The target is a bacterial DUF1353 domain-containing protein.

Target sequence: MIKYKQRRSYKYNLHSELVYDTGLSVKAPIANSFLEISAGGRLVIKPGYAWDGPSSPAIDSKNFMQGSLIHDALYQLMREEVLPQSARKRADEILKEVCLQDGMSSFRAWYVYQGVRLGGANSAKPDLLSAP

Starting nanobody, numbered sequentially along the chain: EVQLVESGGGLVQPGGSLRLSCAASGSLSTNYIMAWYRQAPGKGRELVAGITSVGAIFYADSVKGRFTISRDNAKNTLYLQMNSLRPEDTAVYYCAFIEIINNYYGFPIYWGQGTLVTVSS

Modelled complex:
Amino acid sequence: MIKYKQRRSYKYNLHSELVYDTGLSVKAPIANSFLEISAGGRLVIKPGYAWDGPSSPAIDSKNFMQGSLIHDALYQLMREEVLPQSARKRADEILKEVCLQDGMSSFRAWYVYQGVRLGGANSAKPDLLSAP
Amino acid sequence: EVQLVESGGGLVQPGGSLRLSCAASGSLSTNYIMAWYRQAPGKGRELVAGITSVGAIFYADSVKGRFTISRDNAKNTLYLQMNSLRPEDTAVYYCAFIEIINNYYGFPIYWGQGTLVTVSS
Repeated sequence: MIKYKQRRSYKYNLHSELVYDTGLSVKAPIANSFLEISAGGRLVIKPGYAWDGPSSPAIDSKNFMQGSLIHDALYQLMREEVLPQSARKRADEILKEVCLQDGMSSFRAWYVYQGVRLGGANSAKPDLLSAP
Repeated sequence: EVQLVESGGGLVQPGGSLRLSCAASGSLSTNYIMAWYRQAPGKGRELVAGITSVGAIFYADSVKGRFTISRDNAKNTLYLQMNSLRPEDTAVYYCAFIEIINNYYGFPIYWGQGTLVTVSS
């Protein structure tokens, strides 16, 4: 495990726009400074978005970067009450799916998923995000 | 600190069965994964099966349908029932305890001392 990048209170900033079809149903399209989500669940993450990704330094953490980005964005939307807390399971599934697509081993992706299922609930709640 | 004690290894004929046990003690977190790994001579350690504190299970493809992982929550004991054993299952089997501390971080892994399983005619 290798530590790679460190920034202010978040570890990373997005350079180029990312678009991901989440499959979530959203009652109304939402846009803020960095995040948009359509009624059909099309997520847009704009350049400059900051997120905490993996904290452990690892070269193989590249397989985790895109998944953690999308996951952190969806959790932020839950904290901002744009998405319901019930969206957390889908967000956690997306983390696993994207990590697998990016080359993470099936066991590592499985235990990453289990980790956020077991330990991630408080990170999606409004009180955690509003305190920077 | 987590302590792990494996037992149940031994010599068995191909097609036979063994049951491994791993007793966990010490400062056990409530969110965890317990797993069996194995290491054959001259090979790296490989995952066999894992189970979470809430019962979600993973099996390596090489053991699906033959091995069953389970645990007894009251005793903090992990089991591996190994059926239809093959010579390629010969290895030292290790119990692992993987703490779930935070969402994305590498988790501390505690290891047992290992128990030898030999599958031979």

All structures and outcomes here are computed predictions, not measurements.

The binder is first altered by G50K+F58L+Y104N, and its predicted grip on the target loosens greatly. In the starting design, our baseline, binder Phe58 rests on target Ser106, Phe107 and Trp110, while binder Tyr104 hydrogen-bonds to target His71 and Asp72. Both rings are removed, and a long lysine replaces a glycine beside target Trp110. Crowding is plausible, but the variant cannot be placed reliably.

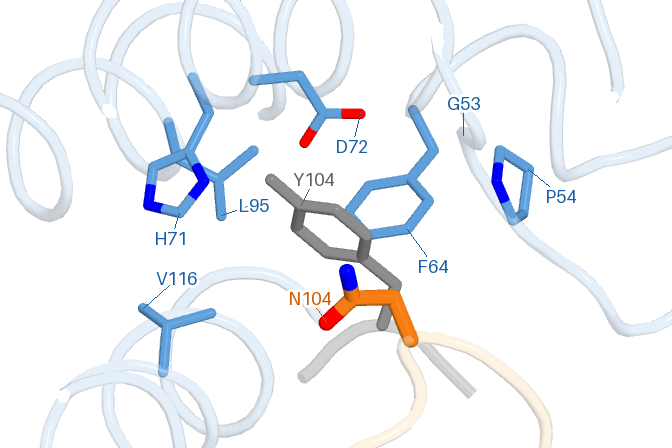
Y104N overlaid on the baseline pose near target His71 and Asp72, with the old side chain gray, the new one orange and target residues blue. In every panel, a dashed line is a polar contact in that particular model; the text goes by what most predictions agree on, which may be fewer bonds.

Against the baseline, the I51V+N103H+Y104F design ties on predicted affinity. Binder His103 loses asparagine's hydrogen bond to target Ser123, and binder Phe104, lacking a hydroxyl, loses those to target His71 and Asp72. Binder position 51 stays peripheral. The tie suggests these bonds add little here, and the baseline stands.

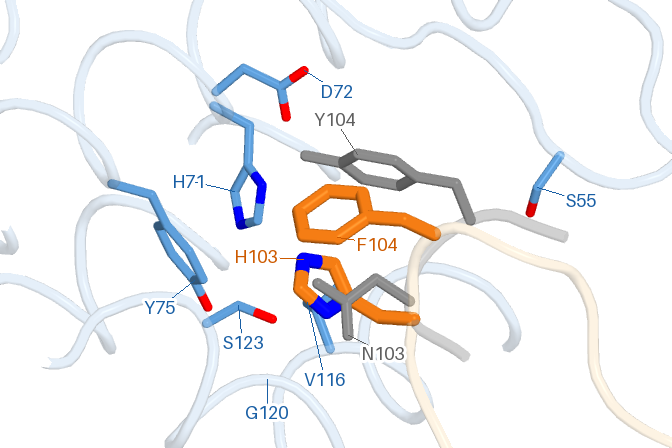
Y104F and N103H near target His71, Asp72 and Ser123.

In silico, the affinity of F58Q+I100M declines relative to the baseline. Binder Gln58 keeps target Phe107 and Trp110 but lets go of Ser106, and binder Met100 keeps target Gly115 but not Leu118. Reduced packing may outweigh a new hydrogen bond from binder Tyr105 to target Asp72.

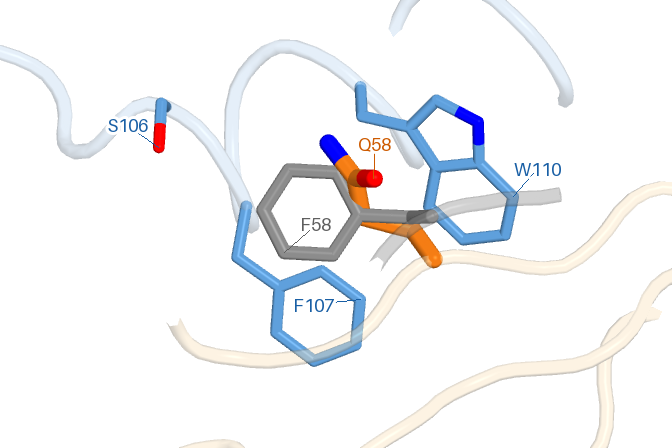
F58Q beside target Ser106, Phe107 and Trp110.

For A56N+Y104P+G106S, predicted affinity improves over the baseline. Where alanine and glycine made little contact, binder Asn56 hydrogen-bonds to target Gln114 and binder Ser106 to the backbone of target Ser56. Binder Pro104 gives up tyrosine's bonds, but its neighbor Tyr105 takes over contact with target Ser68 and His71, perhaps because proline reshapes the CDR3 loop. No swap can be credited alone, and all three enter the new baseline.

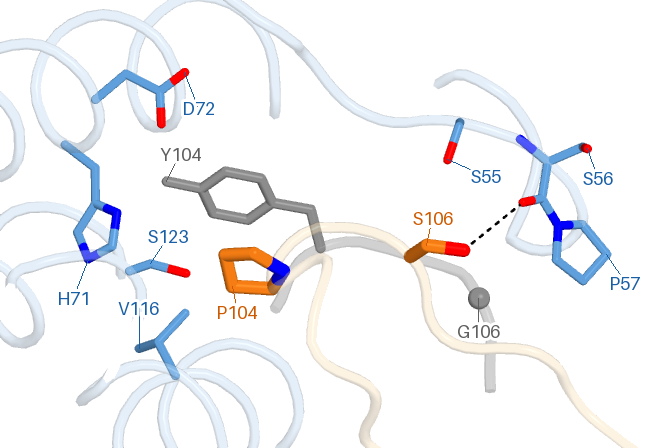
Y104P and G106S near target Ser56, His71 and Asp72.

With I33V+F58K+P108R, modelled affinity stays about where it was. Binder Val33 loses target Tyr111, and binder Arg108 finds no lasting partner. Binder Lys58 keeps phenylalanine's contacts, probably through its long carbon chain, and adds a hydrogen bond to target Ser106, while binder Asn31 loses its bond to the target backbone. Gains and losses may cancel, and the swaps are not kept.

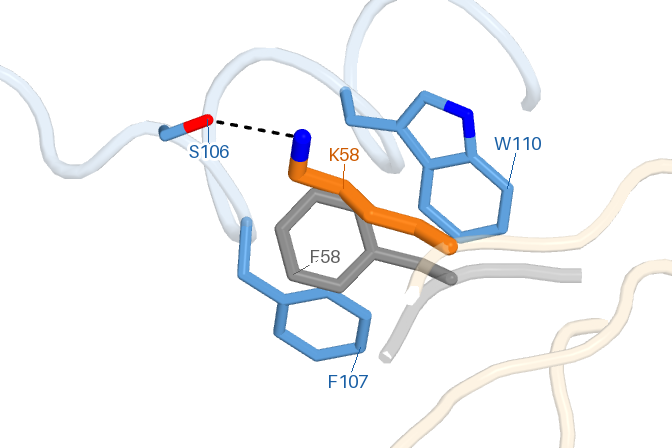
F58K with target Ser106, Phe107 and Trp110.

Were the binder to take on S53I+F58H, the expected result would be essentially no change in binding. Binder position 53 only grazes target Leu118 either way. The flat ring of binder His58 covers the same target residues as phenylalanine, consistent with the tie. The baseline is unchanged.

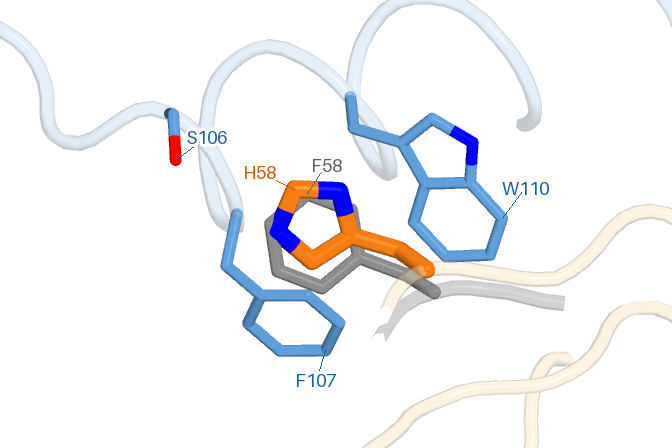
F58H beside target Ser106, Phe107 and Trp110.

Altering the binder by I51D+T52D+Y105E loosens its predicted grip. Binder Tyr105 hydrogen-bonds to target His71 and Asp72, whereas glutamate loses those bonds and brings its negative charge close to that aspartate. Binder Asp52 also gives up threonine's packing against target Trp110 and Gln114, while binder position 51 remains marginal. Repulsion and lost packing probably both contribute.

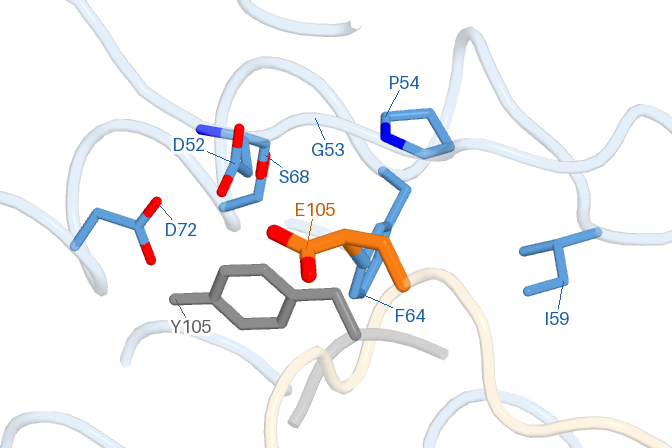
Y105E among target Gly53, Pro54, Phe64 and Asp72.

Against the baseline, F58D+I100L+F107I loses heavily on computed affinity. The binder's Phe107 spans target Phe64, Tyr111, Val112 and Gly115, of which the smaller isoleucine reaches only Tyr111. Binder Asp58 sets a charge against the rings of target Phe107 and Trp110, likely a poor match. Binder Leu100 preserves the old contacts, making it a less obvious suspect.

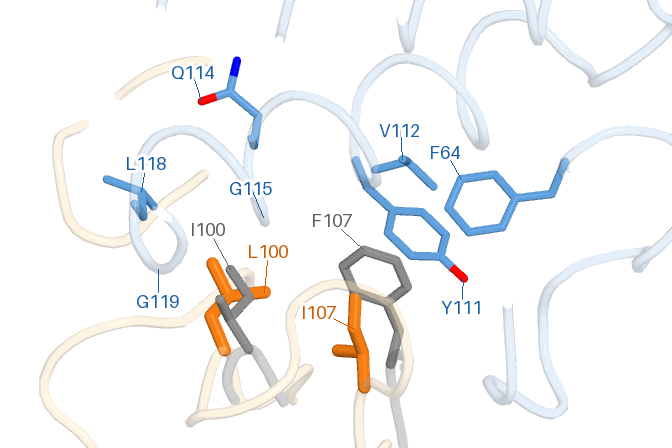
I100L and F107I near target Phe64, Tyr111, Gly115 and Leu118.

In silico, the affinity of Y32V+I33V improves over the baseline. Binder position 32 has no stable contact before or after, and binder Val33 keeps target Tyr111 while releasing Trp110, so local contacts do not explain the gain. The effect may be indirect: binder Ala35 now meets target Phe107, and binder Asn102 touches target Val116 and hydrogen-bonds to the Gly115 backbone, although some contacts with target Leu118 disappear. Both swaps join the baseline.

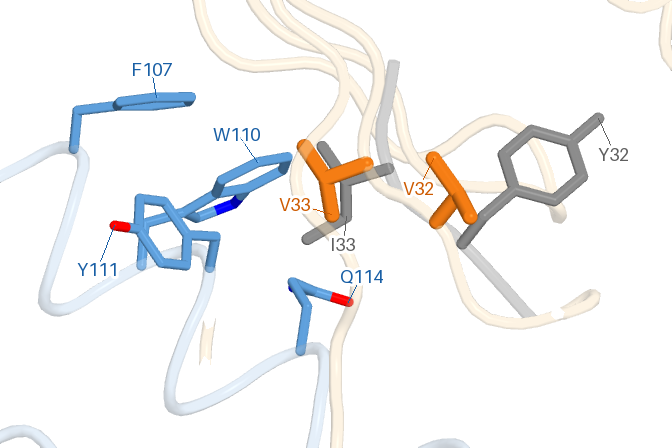
I33V and Y32V with target Phe107, Trp110 and Tyr111.

For I57T+F58H+F107Y, predicted affinity is diminished. Contacts at binder positions 57 and 58 hold, but binder Tyr107 trades target Phe64 and Val112 for Gly115, and binder Asn102 loses its recent gains. The added hydroxyl may fit this nonpolar patch poorly, though that swap is not isolated.

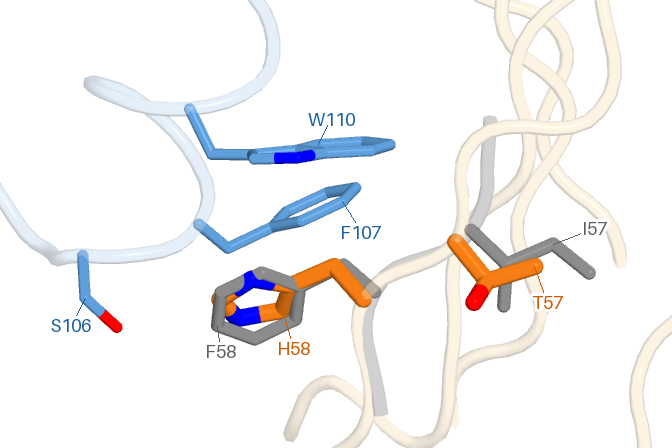
F58H and I57T near target Ser106, Phe107 and Trp110.

With N31L+I100S+F107I, modelled affinity falls sharply. The binder shifts, and its Ile107 keeps none of phenylalanine's contacts. Binder Ser100 exchanges packing against target Gly115 for a backbone hydrogen bond to Tyr111, while binder position 31 stays at the fringe. New contacts from binder Ile101 apparently cannot replace the lost hydrophobic anchoring.

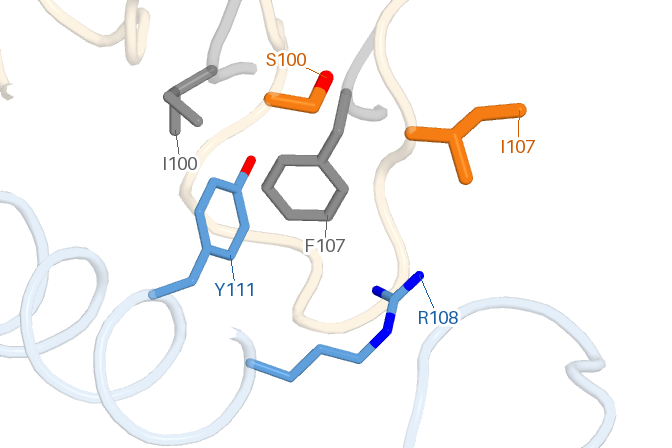
F107I and I100S near target Arg108 and Tyr111, with the old binder overlaid on the new pose.

Were the binder to adopt G50Y+I51V+I100L, a large loss of binding would be expected. No trustworthy arrangement of the complex emerges, so there are no new contacts to read. Binder Gly50 lies close to target Phe107 and Trp110, and the similar result with lysine there suggests little room for bulk, although both designs carry other swaps.

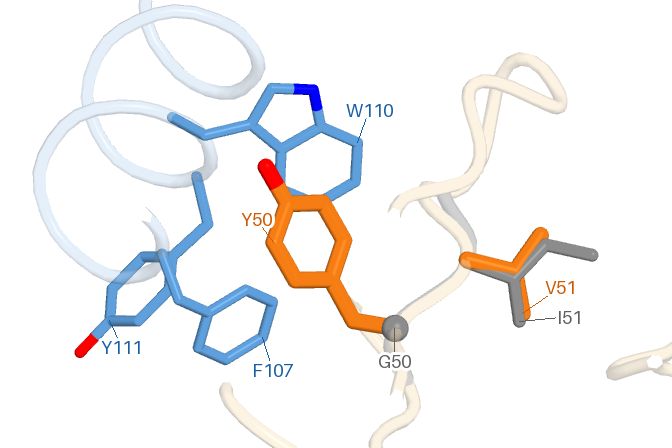
G50Y and I51V overlaid on the baseline pose beside target Phe107, Trp110 and Tyr111.

The binder is next altered by V33A+F58Y+I109Q, and its predicted grip loosens greatly. Binder Tyr58 adds a hydrogen bond to target Ser106, but binder positions 33 and 109 lose touch with target Tyr111. The pose moves and binder Asn102 loses its bonds to the target backbone, suggesting that nonpolar support near target Tyr111 helps seat the binder.

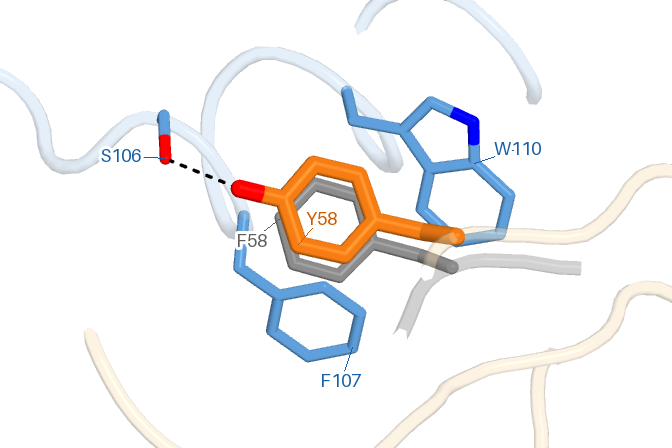
F58Y beside target Ser106, Phe107 and Trp110.

Against the baseline, V54I+F107L+I109V loses on predicted affinity. Binder Ile54 still leans on target Leu118, but binder Leu107 holds only target Tyr111, from which binder positions 33 and 109 withdraw. Like isoleucine, leucine seems unable to cover the surface that phenylalanine's ring spans.

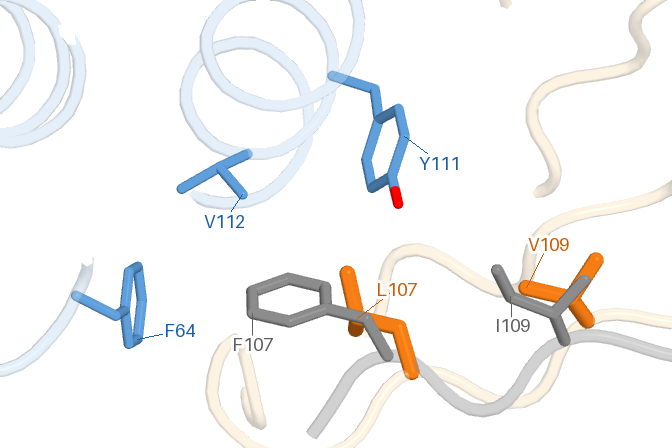
F107L and I109V near target Phe64, Tyr111 and Val112.

When S53I+F58H is tried on the current baseline, computed affinity declines. Binder His58 again retains phenylalanine's partners, binder Ile53 loses a faint contact with target Leu118, and binder Val33 gains target Trp110. These contacts do not explain the decline. The same pair tied earlier, so tolerance of a swap can depend on the surrounding sequence.

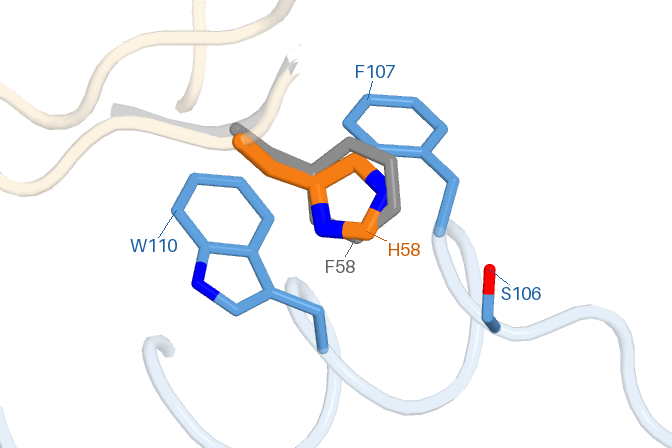
F58H next to target Ser106, Phe107 and Trp110.

For F58H+F107Y, predicted affinity is diminished versus the baseline. Binder His58 keeps the old contacts, but binder Tyr107 again leaves target Phe64 and Val112, and binder Asn102 loses its hydrogen bonds to target Gly115 and Gly119. The decline thus occurs without I57T, though either remaining swap could be responsible.

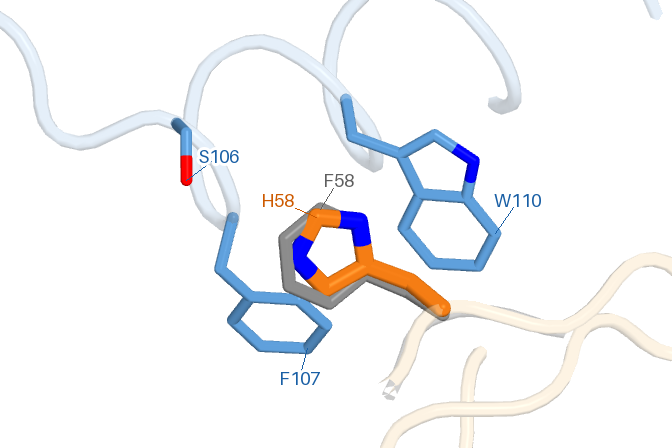
F58H with target Ser106, Phe107 and Trp110.

The best design overall carries Y32V+I33V+A56N+Y104P+G106S. It is predicted to bind far better than the start, with moderate confidence in its modelled interface.

Final sequence: EVQLVESGGGLVQPGGSLRLSCAASGSLSTNVVMAWYRQAPGKGRELVAGITSVGNIFYADSVKGRFTISRDNAKNTLYLQMNSLRPEDTAVYYCAFIEIINNPYSFPIYWGQGTLVTVSS

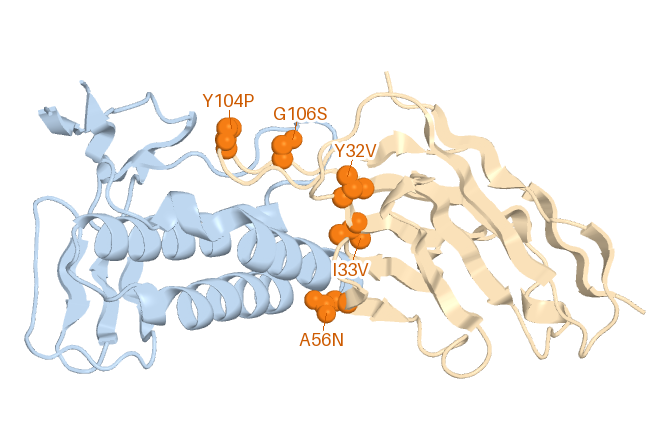
The final complex, with the target pale blue, the binder pale orange and side chains that differ from the start as orange spheres.

The predictions favor a binder that covers the target's helical, largely nonpolar surface and adds uncharged hydrogen-bonding groups around it. Aromatic binder residues appear to carry the interface: Phe58 on target Phe107 and Trp110, Phe107 on target Phe64, Tyr111 and Val112, and Tyr105 bonding to target His71 and Asp72. The binder's Val33, Thr52, Val54 and Ile100 supply further packing, and its Pro104 may help position the loop. Small polar side chains suit binder positions 56, 102 and 106, which in the final model bond respectively to target Gln114, the Gly115 and Gly119 backbone, and Ser55.

Because swaps come in groups, what to avoid is also an inference. On the binder, the predictions disfavor bulk at Gly50, acidic residues at 52, 58 and 105, shrinking 33 to alanine or 100 to serine, and replacing Phe107 with isoleucine, leucine or even tyrosine.